The target is a DUF4873 domain-containing protein from Streptomycetaceae, and the sequence used here may be just one domain of it. The site is a face of beta strands carrying Phe55, Val70, Met71, Arg83 and Asn85, bordered by loops that contribute Val32, Leu34 and Arg54.

Target sequence: MTSPVYRGPALLLADGLEIPVQAELTGNVPEVGLPGWTGMLESDDTRFSAGTVRFGRLRLPDGWEGGFAVMRRLLGVSTVWVRGNDVEVSPADWPRTTPAPPDAGRKRPATG

Starting binder: SLKEKRREKADEVIDLYAEVADKIEINKKDIKKARKLGVKFINKAFKLMGESSKLKKFIIKSIKKAKSAEAIENYISYIVAYFANKAQ

Predicted starting complex, target first:
């Protein structure tokens, strides 16, 4: 049995902001005795990279929504590590199939 | 305002967590020191947020039994998320 995972788009909700992000989430394993989830969020949106979002809610395409806090800012300002411990929602309810990724190849090098 | 004060205290807990997490990583081979750092963080965080609960006791007990710095990190980050969500 493996931890629930979700990889795909998500919507970051914080004090009136709605910021599309790319999420990589993992449900925490019960053997540590803690409910919750962790993950990495990435966005080039300047409202996100400005670093003012410290906590908020994350909404997934199927309507799952959970609260989180930003734990650490990774290299640069566009990627953060988050943790949710909202016991009112469960990672087991995450979508079982990762939504098809957006066309990740849009940034094609122009140089020959 | 009261809401603004709660948010400021949650920000302070997040800042404290970042400092303590760095110290735990530096001392990851010294589990006794890492445990002390984690317990100290928990005591300060609950005091800052003005909360007394069975959760505090459970987390401290868990940290004292932790066998790795990673486990201690998981316990303190859980508490950060708990308080941040309550401040929203």
């Amino acid at each position: 049995m493996t931890s629930p995972v979700y990889r795909g788009p998500a919507l970051l909700l914080a004090d009136g902001l709605e910021i599309p992000v790319q999420a990589e989430l993992t449900g925490n394993v019960p053997e540590v005795g803690l409910p919750g989830w962790t993950g990495m969020l990435e966005s080039d949106d300047t409202r996100f990279s400005a670093g003012t979002v410290r906590f908020g809610r994350l909404r997934l395409p199927d309507g799952w929504e959970g609260g989180f806090a930003v734990m650490r800012r990774l290299l640069g300002v566009s990627t953060v590590w988050v943790r949710g411990n909202d016991v009112e929602v469960s990672p087991a309810d995450w979508p079982r199939t990762t939504p098809a990724p957006p066309d990740a190849g849009r940034k094609r090098p122009a140089t020959g | 305002s009261l809401k603004e004060k709660r948010r400021e205290k949650a920000d302070e807990v997040i800042d404290l967590y970042a400092e303590v997490a760095d110290k735990i990583e530096i001392n990851k081979k010294d589990i006794k020191k890492a445990r002390k750092l984690g317990v100290k963080f928990i005591n300060k965080a609950f005091k800052l947020m003005g909360e007394s609960s069975k959760l505090k006791k459970f987390i401290i007990k868990s940290i004292k039994k932790a066998k790795s710095a990673e486990a201690i990190e998981n316990y303190i980050s859980y508490i950060v998320a708990y308080f941040a969500n309550k401040a929203q």

The binder is a helical miniprotein of 88 residues that meets the site with its first and fourth helices. All structures here are computer models, and every effect on binding is predicted from them, not measured.

## Round 1: position 18

With methionine in place of the binder's Ala18, predicted binding is stronger. The alanine, on helix 1, makes no lasting contact, whereas methionine reaches the target's Val70 and Met71. A flexible, nonpolar chain plausibly suits this hydrophobic patch. The binder's Asn74 also gains a backbone hydrogen bond with the target's Arg83. This design becomes the current lead.

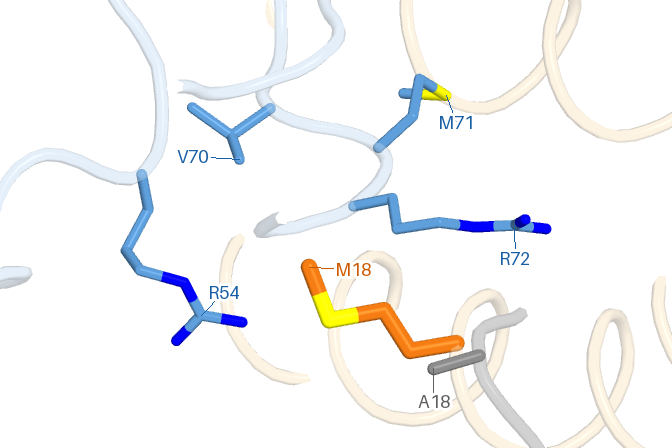
Methionine in place of Ala18, with the old side chain gray, the new one orange, and target residues including Val70 and Met71 blue. Here and below, any dashes link polar atoms that lie close in one sampled model; the discussion ignores those that don't recur across predictions.

## Round 2: position 78

Arginine in place of Tyr78, on helix 4, ranks far worse. The tyrosine lies against the target's Leu34 and Asn85. Arginine hydrogen-bonds to the Leu34 backbone, but it also rests on the target's Arg83, bringing like charges together, and the binder's Tyr75 loses hold of the target's Val32 and Leu34. Repulsion and lost packing probably both count. Tyr78 stays.

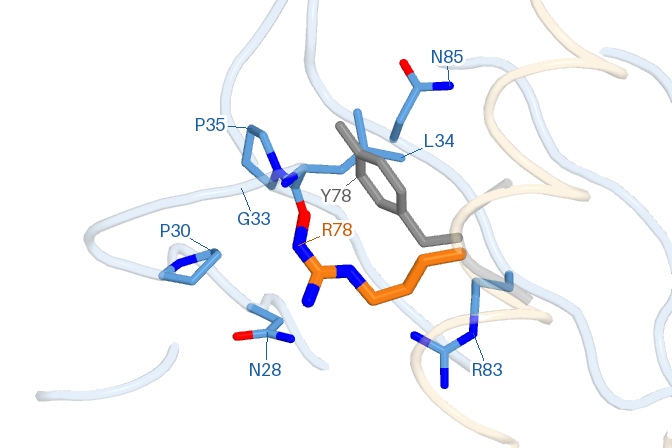
Arginine in place of Tyr78, with the target's Leu34, Arg83 and Asn85.

## Round 3: position 17

Aspartate in place of Tyr17 is computed to be highly unfavorable. In the current lead, this helix 1 tyrosine covers the target's Met71. The mutant has no reliable docked arrangement, so its contacts cannot be read, though a short, charged group is presumably a poor substitute for a broad ring beside methionine. The mutation is dropped.

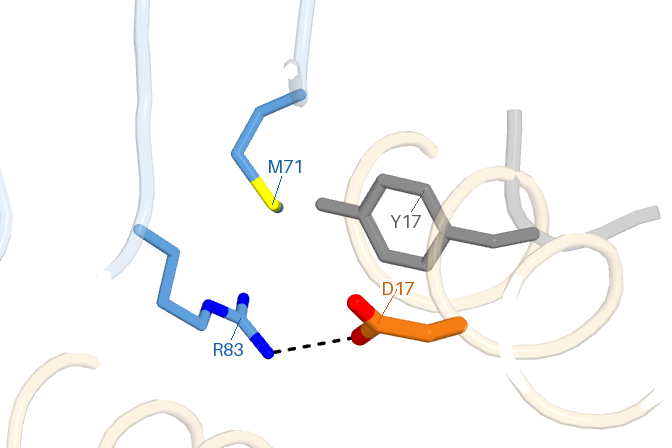
Aspartate in place of Tyr17, with the target's Met71 and Arg83.

## Round 4: position 84

Valine in place of Ala84 leaves predicted binding essentially unchanged. From helix 4, either side chain touches the target's Phe55 and Ala69. There appears to be room for valine's extra methyl groups, but they find no new partner, and the current lead keeps alanine.

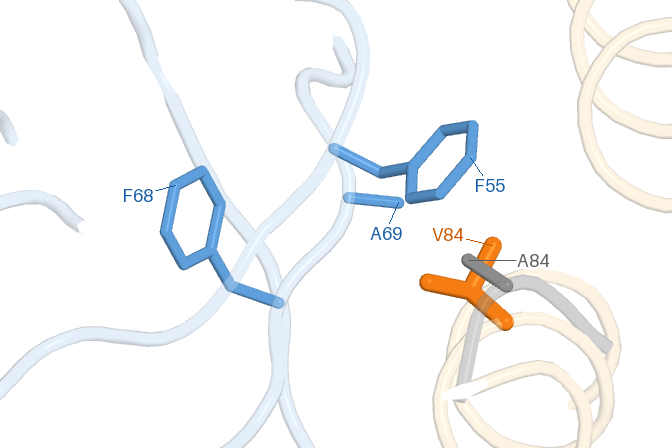
Valine in place of Ala84, with the target's Phe55, Phe68 and Ala69.

## Round 5: position 18

With phenylalanine in place of Met18, the design is predicted to bind much worse. The ring still meets the target's Met71 but trades Val70 for Arg72, and the binder's Asn74 loses its backbone hydrogen bond with the target's Arg83. Hydrophobicity alone seems insufficient here: a rigid ring probably cannot settle where methionine's bendable chain does. Met18 is retained.

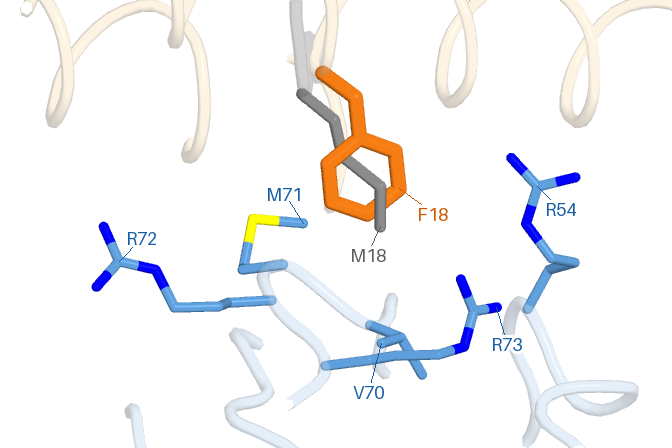
Phenylalanine in place of Met18, with the target's Val70, Met71 and Arg72.

## Round 6: position 82

Histidine in place of Tyr82 ranks better and gives the new current lead. Both side chains, on helix 4, only graze the target's Asn85, so their own contacts do not explain the gain. The differences lie along the target's loop, where the binder's Phe58 now meets Leu34, its Asn74 hydrogen-bonds to the Leu34 backbone, and its Tyr75 shifts from Val32 to Gly33. The smaller ring may let the binder sit differently against that loop.

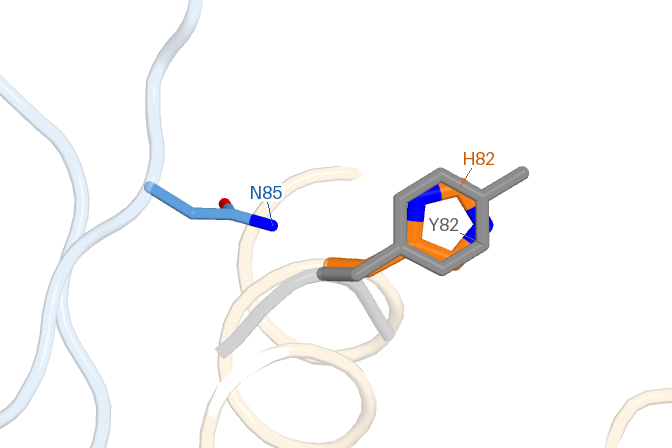
Histidine in place of Tyr82, with the target's Asn85.

## Round 7: position 77

Predicted binding is weaker with alanine in place of Ser77. The serine hydroxyl, on helix 4, hydrogen-bonds to the target's Arg83, while alanine merely brushes Arg83 and Met71. The binder's Asn74 also loses its hydrogen bonds with the target's Leu34 and Arg83, and its Phe58 parts from Leu34. The hydroxyl may help hold this whole region in register, and Ser77 stays.

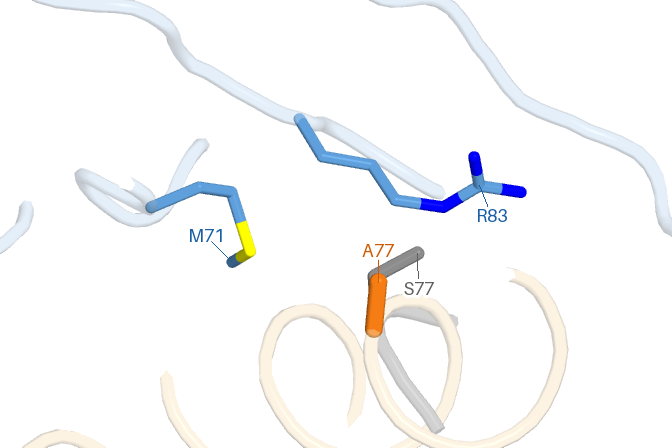
Alanine in place of Ser77, with the target's Met71 and Arg83.

## Round 8: position 88

Aspartate in place of Gln88, the binder's C-terminal residue, is computed to be unfavorable. Glutamine lies along the target's Phe55 and Gly56 and hydrogen-bonds to the Gly56 backbone. Aspartate keeps only the Phe55 contact. The cost may come from putting a carboxylate against an aromatic ring with no salt bridge to compensate. The current lead keeps Gln88.

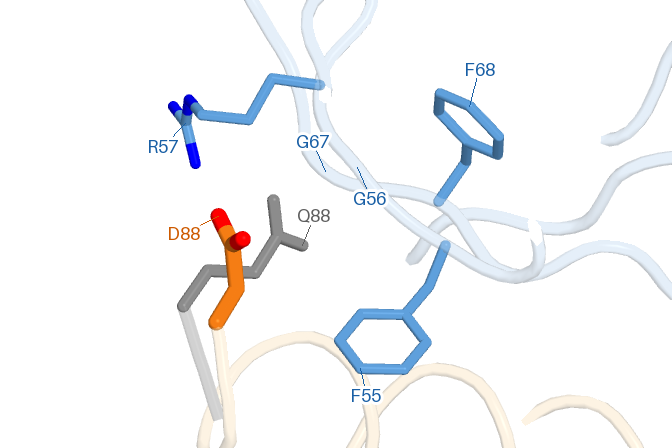
Aspartate in place of Gln88, with the target's Phe55, Gly56 and Arg57.

## Round 9: position 7

Lysine in place of Arg7 ranks about the same. Both long, positive side chains reach from helix 1 to form a salt bridge with the target's Asp15 and rest against its Phe55, so they seem interchangeable. A hydrogen bond between the binder's Asn85 and the target's Asn85 disappears without evident cost. Arg7 remains.

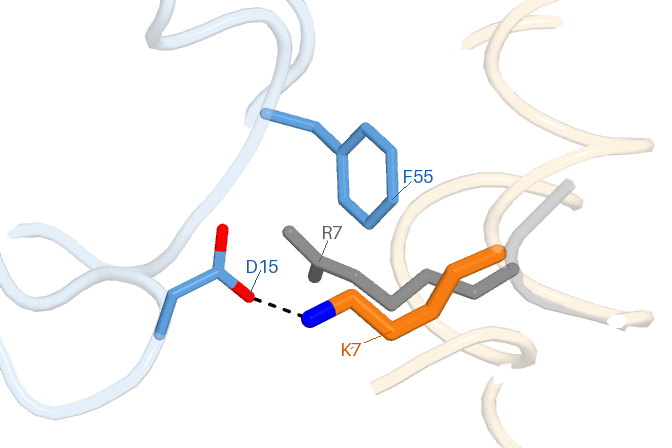
Lysine in place of Arg7, with the target's Asp15 and Phe55.

## Round 10: position 81

With valine in place of Ala81, the design is predicted to bind better, and it becomes the current lead. Alanine, on helix 4, sits over the target's Arg83 and Gly84. Valine extends that contact to Asn85, probably filling space left by the glycine's lack of a side chain. The gain comes despite losses elsewhere: the binder's Arg7 now touches the target's Asp15 without a salt bridge, and its Ala84 and Asn85 leave the target's Ala69 and Gly67, respectively.

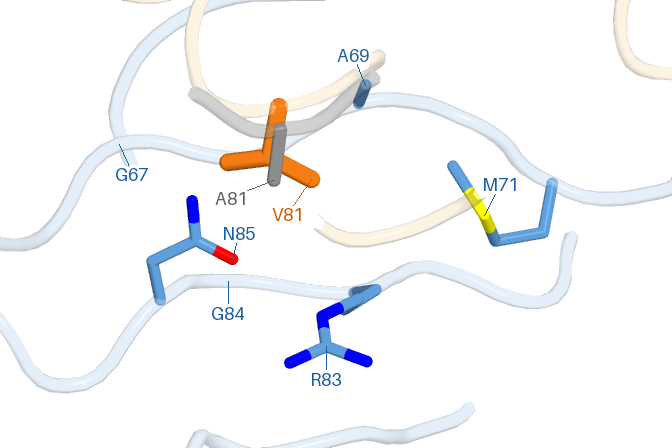
Valine in place of Ala81, with the target's Arg83, Gly84 and Asn85.

## Round 11: position 17

Leucine in place of Tyr17 makes predicted binding much weaker. Leucine still reaches the target's Met71, but the binder's Met18 loses the target's Val70, and its Asn74 and Ser77 lose their hydrogen bonds with the target's Arg83. Gains elsewhere, including the restored salt bridge from the binder's Arg7, do not compensate. Together with the aspartate result, this suggests that tyrosine's size and shape matter. It is kept.

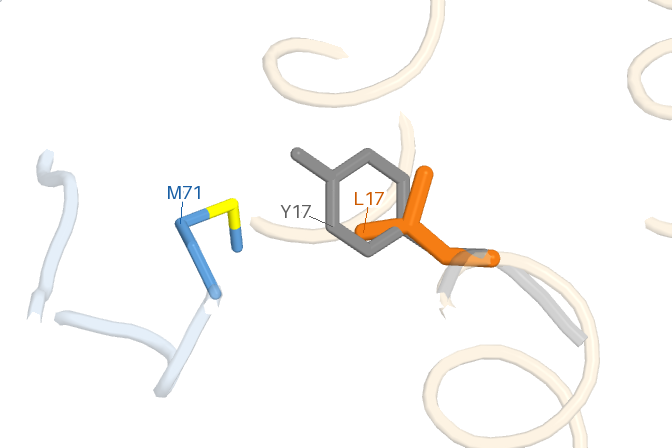
Leucine in place of Tyr17, with the target's Met71.

## Round 12: position 88

Serine in place of Gln88 is computed to be roughly neutral. The short side chain hardly reaches the target's Phe55 and Gly56, and the hydrogen bond to Gly56 goes. Meanwhile, the binder's Arg7 and Asp11 form salt bridges with the target's Asp15 and Arg54, respectively. Either these offset the loss or the glutamine contributes little. The current lead is unchanged.

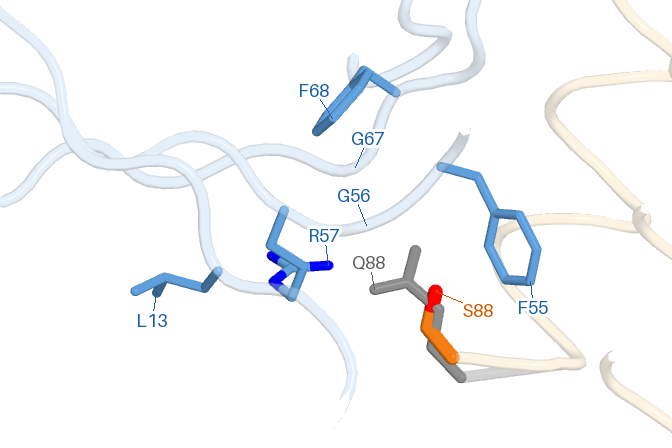
Serine in place of Gln88, with the target's Phe55, Gly56 and Arg57.

## Round 13: position 11

With glutamate in place of Asp11, the ranking holds steady. The aspartate, on helix 1, leans on the target's Arg54. Glutamate preserves that contact and the negative charge, and its extra methylene lets it reach Phe55 too. The added contact appears to be worth little, and Asp11 stays.

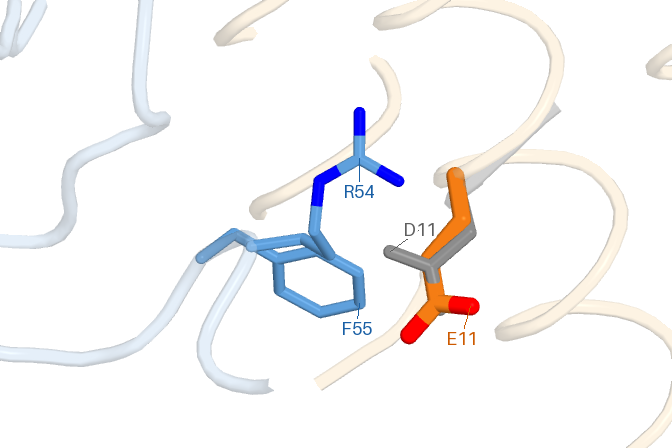
Glutamate in place of Asp11, with the target's Arg54 and Phe55.

## Round 14: position 88

Valine in place of Gln88 makes no clear difference to predicted binding. It contacts the target's Phe55, Gly56 and Arg57 without glutamine's hydrogen bond, and the binder's Asp11 again forms a salt bridge with the target's Arg54. Since serine and valine both do without the Gly56 hydrogen bond, aspartate's penalty more likely reflects its charge. Gln88 is retained.

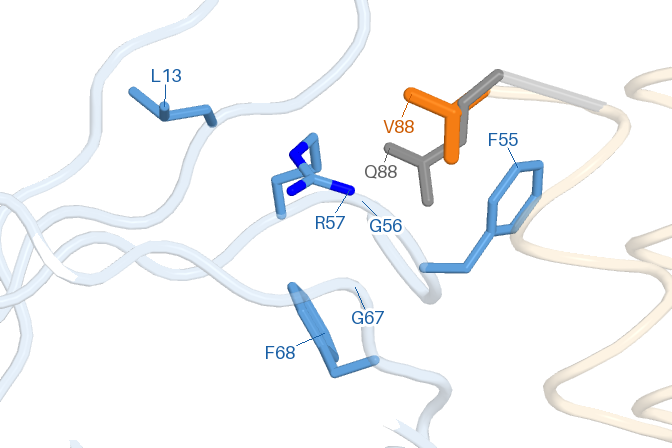
Valine in place of Gln88, with the target's Phe55, Gly56 and Arg57.

## Round 15: position 58

Tryptophan in place of Phe58 ranks level with the current lead. Either ring reaches from helix 3 to the target's Leu34, and with tryptophan the binder's Ala71 also touches the target's Val32. The larger aromatic seems to be accommodated without adding much, so phenylalanine stays.

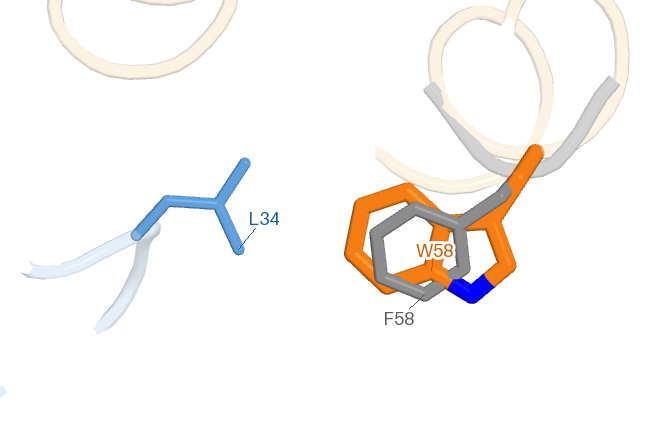
Tryptophan in place of Phe58, with the target's Leu34.

## Round 16: position 81

With tryptophan in place of Val81, the design ranks far worse. Valine nestles against the target's Arg83, Gly84 and Asn85, whereas the mutant cannot be placed on the target with confidence. The likely reason is steric: a space that takes alanine, and valine better, may be much too shallow for an indole ring. Val81 is kept.

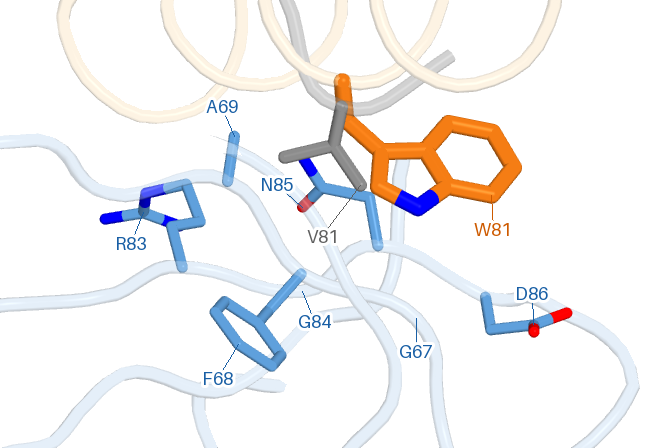
Tryptophan in place of Val81, with the target's Arg83, Gly84 and Asn85.

## The final design and its site

The best design overall is the one from round 10, with methionine in place of Ala18, valine in place of Ala81 and histidine in place of Tyr82. It ranks far better than the starting binder, and its interface is modelled with confidence.

Final binder: SLKEKRREKADEVIDLYMEVADKIEINKKDIKKARKLGVKFINKAFKLMGESSKLKKFIIKSIKKAKSAEAIENYISYIVVHFANKAQ

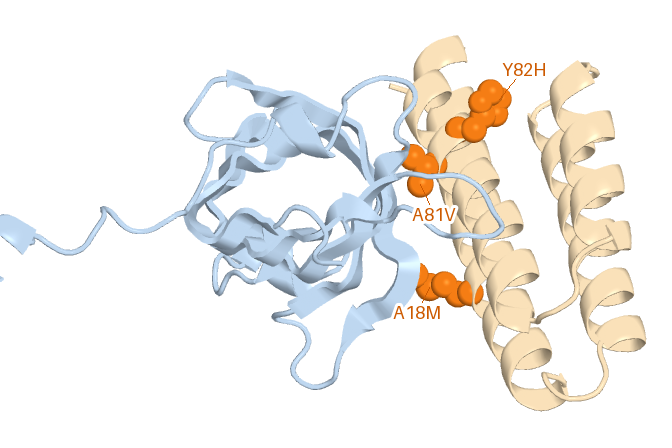
The whole final complex, with the target pale blue, the binder pale orange, and the side chains that differ from the start as orange spheres.

The predictions favor a binder that covers the target's Val70 and Met71 from helix 1, with tyrosine at position 17 and a flexible methionine at 18. On helix 4, they favor a serine hydroxyl at 77 for the target's Arg83, tyrosine at 78 against its Leu34 and Asn85, and a compact valine at 81 over its Gly84. Histidine is preferred to tyrosine at 82, apparently for indirect reasons.

Around the target's Arg54 and Phe55, the predictions are more permissive, accepting either basic residue tried at binder position 7, either acidic residue at 11, alanine or valine at 84, and glutamine, serine or valine at 88. Either phenylalanine or tryptophan at 58 suits the target's Leu34. They argue against a positive charge at 78 beside the target's Arg83, aspartate at 88, removing the hydroxyl at 77, smaller aspartate or leucine side chains at 17, and bulky rings at 18 or 81.